Side-chain replacements in a minibinder against Immunity protein 26

The starting design is a helical minibinder of 63 residues, directed against Immunity protein 26.

Target sequence: MKKIIVYPGEIFCIPLFMPKDDWDLKMKLSDEDLDKEFAFGRVIETSSSVLVEIFKKIGSAKTSIDEIVNSGILFSPLLIFWDGVVKKRWRIIGKTENYDKYKHSNYDKLKMIFGVGEDFRLRHFSTKKETPITREEFNGYQFSIVWFPIDLENRILKAIE

Starting design: MTLEEKIRKEFDEFLKEKGGKPSMNEVMFFIFELTQKFSKEEKLEYRKDFDKYRGIVWDKYLK

The two are predicted to dock like this:
């Protein structure tokens, strides 16, 4: 399988209009779709999965990069599979110039819940330190799960209702 | 059987087969594989109340 190279700072559009039962990602974006409604994300870093942030701005694929990034994040950063872009359901539409994850994405503040069973830990991404976390604290952080494209679309749709 | 009951039953069986507690990514793959087997009507119902149905799995896992 050919890997599509995704770079930190790249911005992509996520369709909010795809059929609800399209779990196999059969629908692809066409140029005619670009005037429809999208959410937007930015790549923060890549590894075995892709760390992204999702912005509050909803608009066409022609929405300016500045409007997108200045809208703020919809929820804290999360991990995704690349399948949306690889299968051309999602599209890269631009990038943040001179992207610096510390300056542009508050990487110093990024924390996620890692672990299994009853041994959950809060991982600070910039230092790679892990500290204990209680169940009462879970509401403040994302879990380190990797989202499939359709699940992320559904999550975004629920968040903007 | 409701979709809620189906998800609860399937996840309980998955946990028993693991013998120990699965990783969070294993749970994500369980959810993905289970939803791939849903009928069209079940997929539409799942998406209609997405947080509820995913919560059945994650609330149990986190307890």
């Amino acid at each position: 399988m050919k890997k599509i190279i995704v770079y930190p700072g790249e911005i992509f559009c996520i369709p909010l209009f795809m059929p609800k039962d399209d779990w196999d990602l059969k629908m692809k974006l066409s140029d005619e779709d670009l005037d429809k409604e999208f959410a937007f994300g930015r790549v923060i870093e890549t590894s075995s999965s892709v760390l992204v942030e999702i912005f509050k701005k909803i608009g066409s694929a022609k929405t300016s990069i500045d409007e997108i990034v200045n809208s703020g994040i919809l929820f804290s950063p999360l991990l995704i599979f690349w399948d949306g872009v690889v299968k051309k359901r999602w599209r890269i539409i631009g990038k943040t110039e001179n992207y610096d994850k510390y300056k542009h994405s508050n990487y110093d503040k990024l924390k996620m819940i890692f672990g299994v069973g009853e041994d959950f830990r809060l991982r600070h991404f910039s230092t790679k330190k892990e500290t204990p976390i209680t169940r009462e604290e879970f509401n403040g952080y994302q879990f380190s799960i990797v989202w499939f494209p359709i699940d992320l679309e559904n999550r975004i749709l629920k968040a903007i209702e | 059987m409701t979709l809620e009951e189906k998800i609860r039953k399937e996840f309980d069986e998955f946990l028993k087969e693991k013998g120990g507690k699965p990783s969070m990514n294993e749970v994500m793959f369980f959810i993905f594989e289970l939803t791939q087997k849903f009928s069209k009507e079940e997929k539409l119902e799942y998406r209609k109340d997405f947080d509820k149905y995913r919560g059945i799995v994650w609330d149990k896992y986190l307890k």

The binder's second and fourth helices lie against a largely hydrophobic target surface that includes Phe120, Ile145, Trp147 and Phe148. Its third helix reaches the target's loop around Trp23 and the helix bearing Asn154. Every structure and every effect on binding described here is computed, not measured. Each candidate is made from, and compared with, the best design so far, called the working design.

1. The first candidate changes binder Phe32, which rests on target Phe148, to Tyr. After this replacement the predicted affinity is higher, and Tyr32 is carried forward. The ring keeps Phe148 and also reaches target Leu25, which may explain the gain, although contacts shift elsewhere too: binder Arg47 gains target Trp23 and Leu157, while binder Arg54 loses its salt bridge to target Asp151.

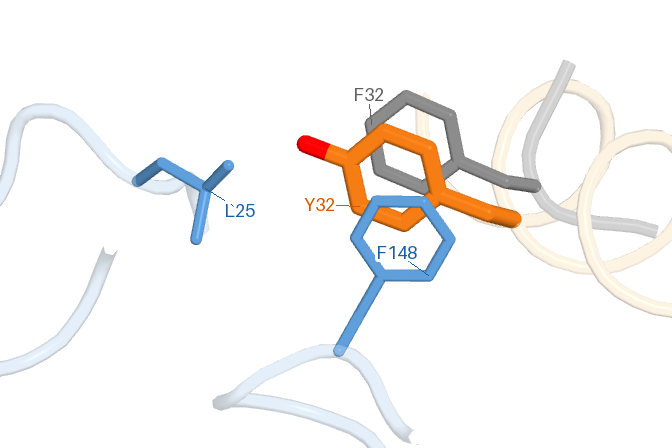
Phe32 to Tyr beside target Leu25 and Phe148, with the old side chain in gray, the new one in orange and target residues in blue. Only one of the repeated predictions is pictured each time, with dashes for its possible hydrogen bonds; some don't hold up in repeat predictions, and the text doesn't count them.

2. Binder Phe50, nestled among target Trp147, Asp151, Asn154 and Arg155, becomes Tyr. Computed binding is far weaker, and the binder can no longer be placed reliably. This enclosed site probably leaves no room for a hydroxyl, or buries it without a hydrogen-bonding partner.

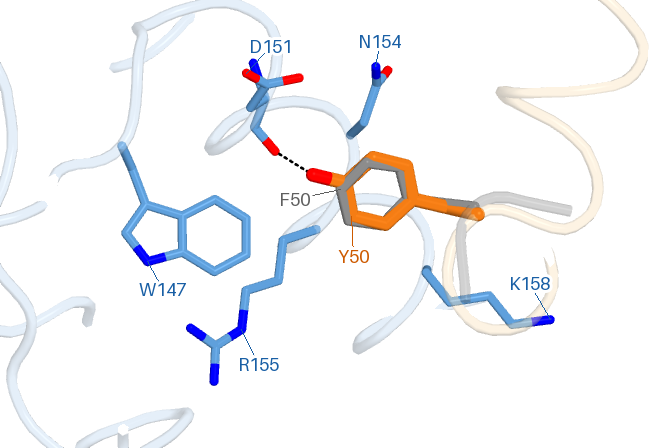
Phe50 to Tyr among target Trp147, Asp151, Asn154, Arg155 and Lys158.

3. Binder Phe29, which lies against target Phe148, is changed to Tyr. The prediction is a worse binder. The new ring touches both Phe81 and Phe148 of the target, so lost packing is not the evident cause; a polar hydroxyl may be costly between these aromatic rings.

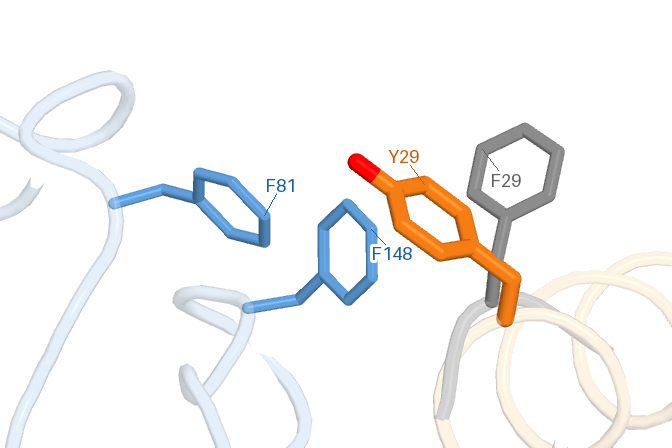
Phe29 to Tyr with target Phe81 and Phe148.

4. Binder Tyr46, at this stage only grazing target Asp151 and Asn154, is replaced by Arg. The modelled complex appears much less stable than that of the working design and has no dependable pose. Such light contacts do not explain so large a loss, but the ring may help hold the binder's own helices in position.

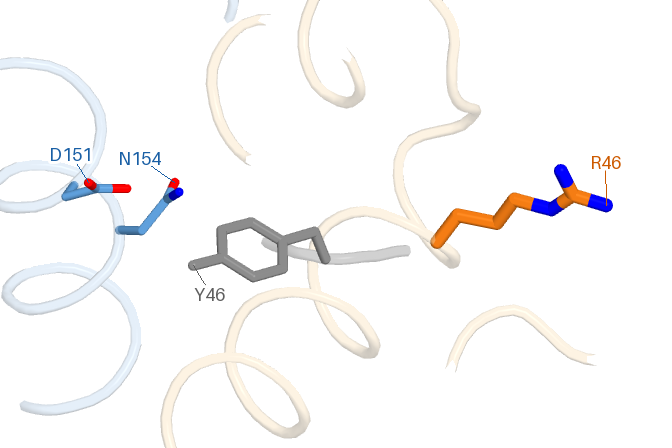
Tyr46 to Arg, overlaid on the working design's pose, near target Asp151 and Asn154.

5. Binder Asp51, in contact with target Lys158, becomes Arg. Predicted affinity falls sharply, and the binding arrangement becomes uncertain. Reversing the charge sets one positive side chain beside another, so repulsion is a likely cause.

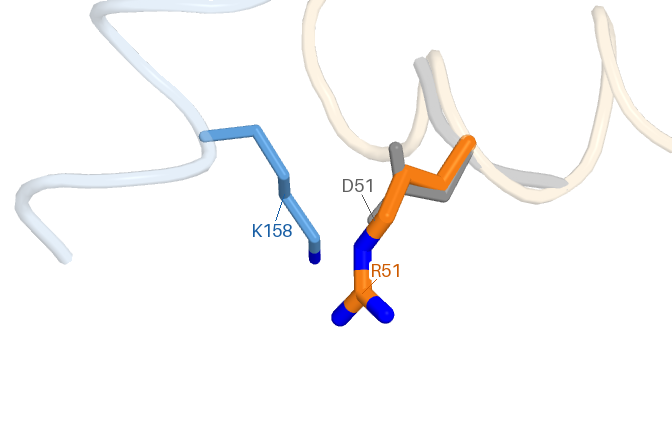
Asp51 to Arg, overlaid on the working design's pose, beside target Lys158.

6. This candidate changes binder Ser23 to Gly and Lys43 to Gly. The serine brushes target Val116, while the lysine lies on target Trp23 and hydrogen-bonds to its backbone. Much weaker binding is computed, with no trustworthy placement. Glycine removes these side-chain contacts and tends to loosen a helix such as the one holding position 43, but the effects of the two replacements cannot be separated.

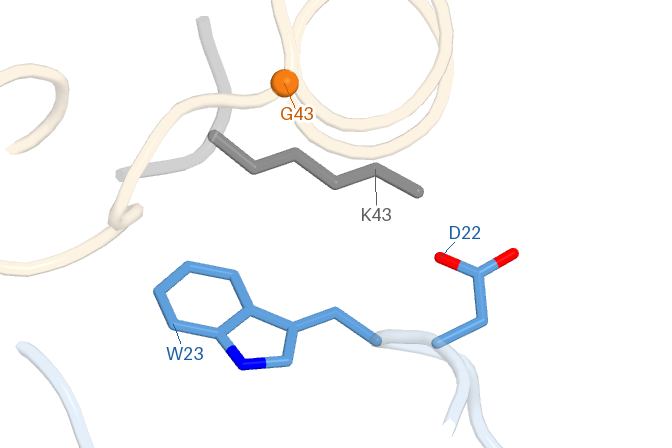
Lys43 to Gly, overlaid on the working design's pose, near target Asp22 and Trp23.

7. Binder Gln36 becomes Glu and Lys63 becomes Gln; the old residues have only marginal contact with target Ile150 and Arg135, respectively. The pair gives a better predicted binder, and both replacements enter the working design. Glu36 skims target Asp24, the backbone of Gln63 hydrogen-bonds to Arg135, and binder Arg54 regains its salt bridge, while binder Lys43 loses its hydrogen bond. Removing a positive charge near Arg135 may help, though neither replacement can be credited alone.

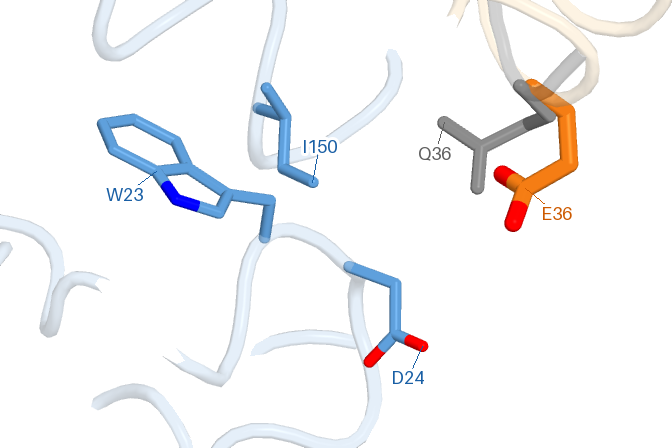
Gln36 to Glu near target Trp23, Asp24 and Ile150.

8. Binder Lys21, a loop residue resting on target Gly117, is replaced by Leu. The modelled complex appears about as stable as before, and Lys21 stays. Leucine adds contact with target Val116, but extra hydrophobic contact at this edge seems to be worth little.

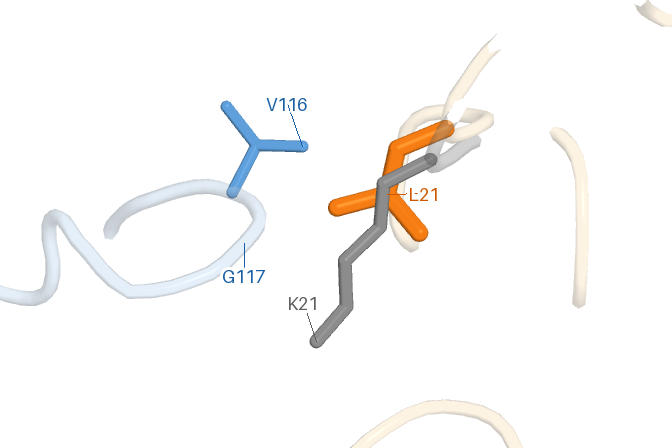
Lys21 to Leu beside target Val116 and Gly117.

9. Binder Arg54, which lies on target Trp147 and forms a salt bridge with Asp151, becomes Phe. Predicted affinity rises, and Phe54 is adopted. The ring covers both Ile145 and Trp147 of the target, binder Met28 shifts onto the same pair, and binder Tyr46 now hydrogen-bonds to Asp151. Hydrophobic packing apparently outweighs the salt bridge here, perhaps because the aspartate finds another partner.

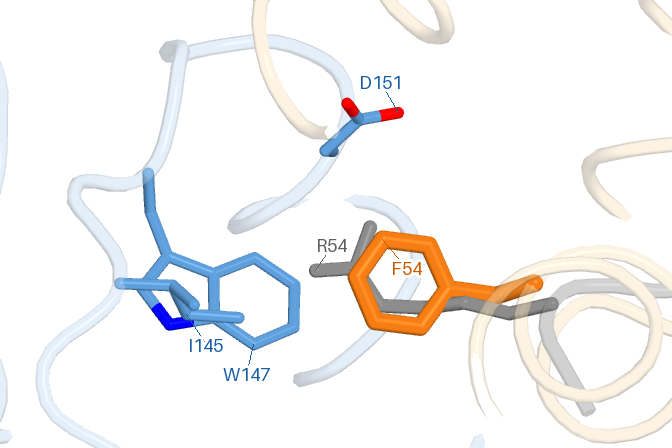
Arg54 to Phe with target Ile145, Trp147 and Asp151.

10. Binder Tyr46 becomes Leu and Arg47 becomes Gln. The tyrosine hydrogen-bonds to target Asp151; the arginine lies along target Met18, Trp23 and Leu157 and hydrogen-bonds to Asn154. Computed binding is far weaker, and no reliable pose emerges. Leucine cannot donate the tyrosine's hydrogen bond and glutamine lacks arginine's reach, so either or both could be responsible.

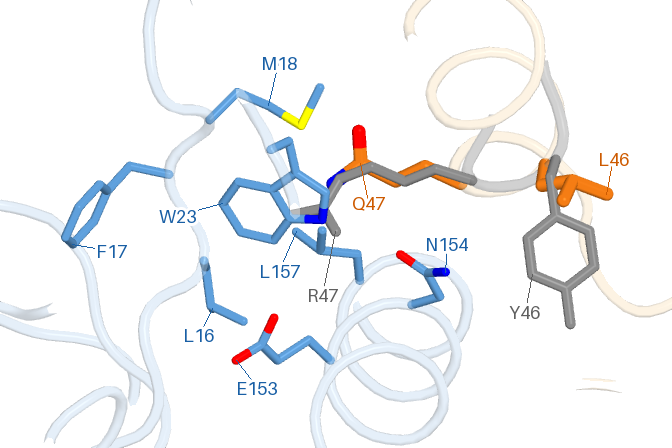
Tyr46 to Leu and Arg47 to Gln, overlaid on the working design's pose, near target Met18, Trp23, Asn154 and Leu157.

11. Binder Tyr32, set against target Leu25 and Phe148, is changed to His. Essentially no change in binding is predicted, and Tyr32 is retained. Histidine keeps both contacts, although binder Tyr46 and Phe50 lose theirs with target Asp151. The site seems to accept either ring with a polar group.

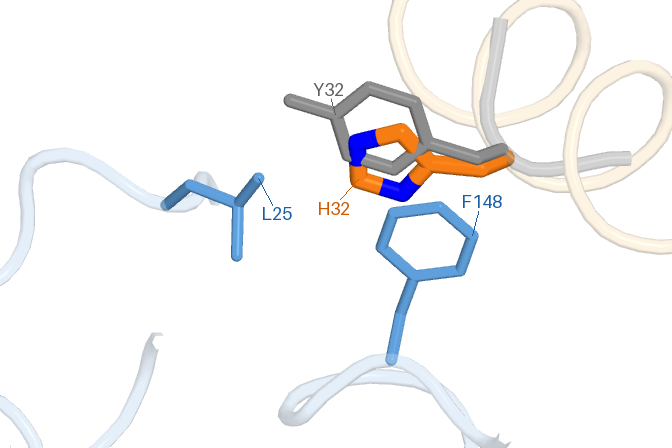
Tyr32 to His beside target Leu25 and Phe148.

12. Binder Tyr46 becomes Arg and Arg47 becomes Phe, altering the hydrogen-bond partners of target Asp151 and Asn154. The modelled complex appears far less stable, and its geometry is uncertain. Phenylalanine cannot reproduce the bond to Asn154, but Arg46 alone was already very unfavorable in an earlier background, so this says little about Phe47 itself.

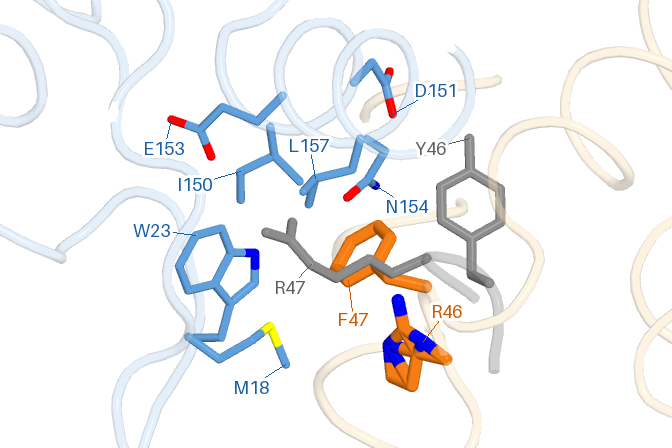
Tyr46 to Arg and Arg47 to Phe, overlaid on the working design's pose, near target Trp23, Asp151, Asn154 and Leu157.

13. The binder's terminal Gln63, now only lightly touching target Arg135, is replaced by Leu. Predicted affinity is about the same, so Gln63 remains. Leucine merely brushes target Glu118 and Arg135, suggesting that this side chain contributes little packing.

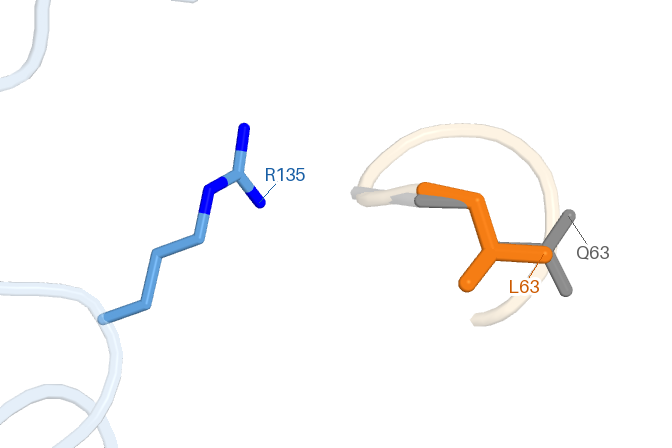
Gln63 to Leu near target Arg135.

14. Binder Leu62 becomes Tyr. The leucine sits against target Phe120 and Phe143, with its backbone hydrogen-bonded to Arg135. The candidate is computed to bind much more weakly. Tyrosine keeps Phe143 and meets target Phe138, but loses Phe120 and the backbone bond; farther off, the salt bridge from binder Asp49 to target Lys158 disappears. The ring is probably too large for the leucine's niche.

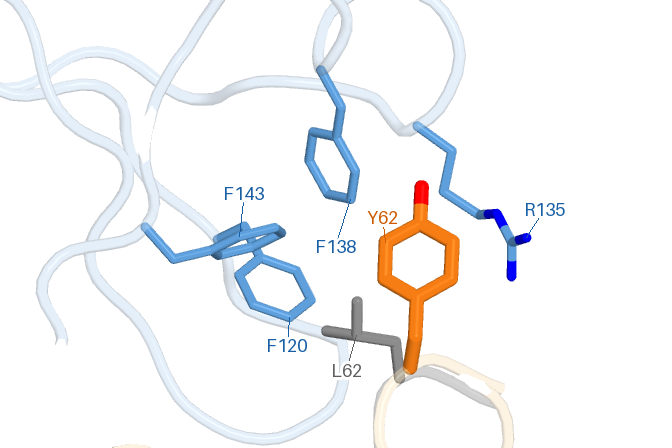
Leu62 to Tyr among target Phe120, Arg135, Phe138 and Phe143.

15. Binder Lys21, on target Gly117, becomes Arg, and binder Met24, surrounded by target Phe114, Phe120, Phe143 and Ile145, becomes Gln. The result is a worse predicted binder. Arg21 moves to target Glu118, and Gln24 retains only Ile145. A polar amide in this aromatic pocket is the likelier cause, though neither replacement is tested alone.

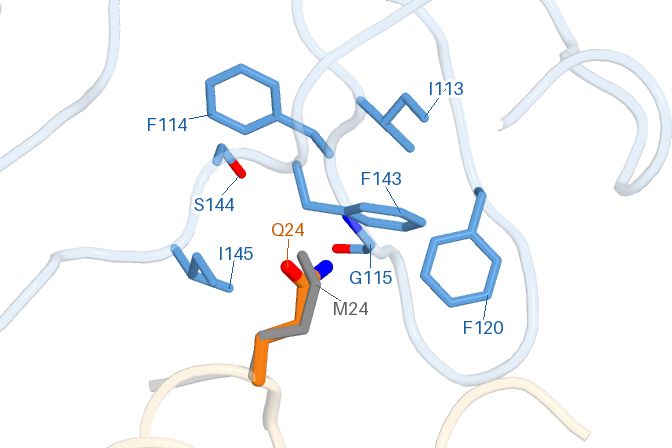
Met24 to Gln with target Phe114, Phe120, Phe143 and Ile145.

16. Binder Tyr46, hydrogen-bonded to target Asp151, is changed to His. The complex is predicted to be much less stable, with no well-defined pose. Histidine may be too short to reach the aspartate. Since Arg was also unfavorable when that bond was absent, the size and shape of the tyrosine ring probably matter as well.

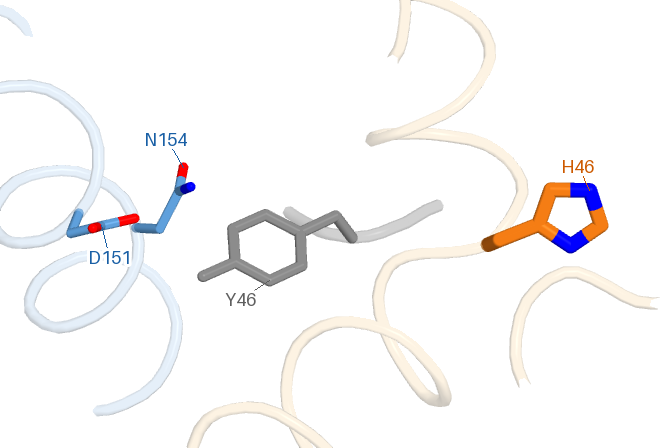
Tyr46 to His, overlaid on the working design's pose, near target Asp151 and Asn154.

17. Binder Lys43, by now only grazing target Trp23, becomes Glu. After this replacement the predicted affinity is lower, and Lys43 stays. Glutamate makes faint contact with target Met18 and Trp23, and binder Asp49 loses its salt bridge to target Lys158. The target loop carries Asp21, Asp22 and Asp24, which may repel an added negative charge.

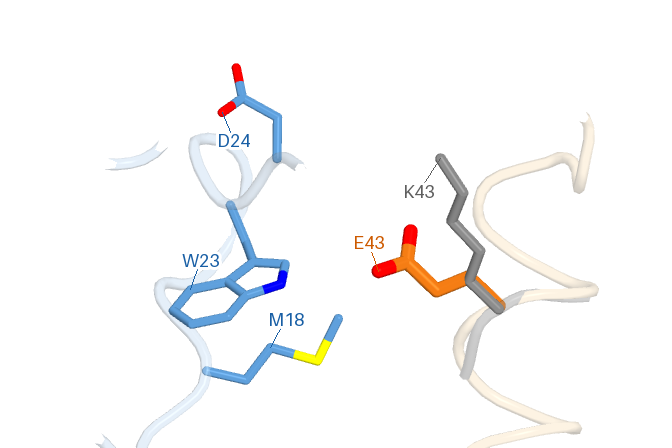
Lys43 to Glu near target Met18, Trp23 and Asp24.

The best design overall is candidate 9, which combines Phe32 to Tyr, Gln36 to Glu, Arg54 to Phe and Lys63 to Gln. It is predicted to bind far better than the starting design, with a confidently modelled interface.

Final design: MTLEEKIRKEFDEFLKEKGGKPSMNEVMFFIYELTEKFSKEEKLEYRKDFDKYFGIVWDKYLQ

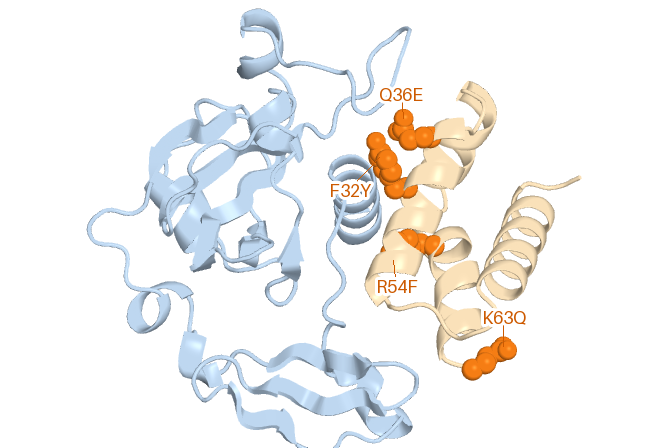
The whole final complex, with the target in pale blue, the binder in pale orange and side chains that differ from the start as orange spheres.

Against this target, the predictions favor nonpolar side chains fitted closely to its aromatic surface. On the binder, these are Met24 and Leu62 against target Phe120 and Phe143, Phe29 against target Phe81 and Phe148, and Phe50 and Phe54 against target Trp147, with Met28 and Trp58 adding cover over target Ile145. Binder position 32, beside target Leu25, suits Tyr or His.

Around this core, the predictions favor binder Tyr46 by target Asp151, a long Arg47 reaching target Trp23 and Asn154, and acidic residues at binder positions 49 and 51 facing target Lys158, although the evidence for Arg47 and Asp49 is indirect. Binder positions 21 and 63 tolerate Leu without gain. The changes to avoid in the binder are a hydroxyl on Phe29 or Phe50, a bulky ring at 62, Arg or His at 46, a positive charge at 51, a negative charge at 43 and, less certainly, a polar residue at 24 or glycines at 23 and 43 together.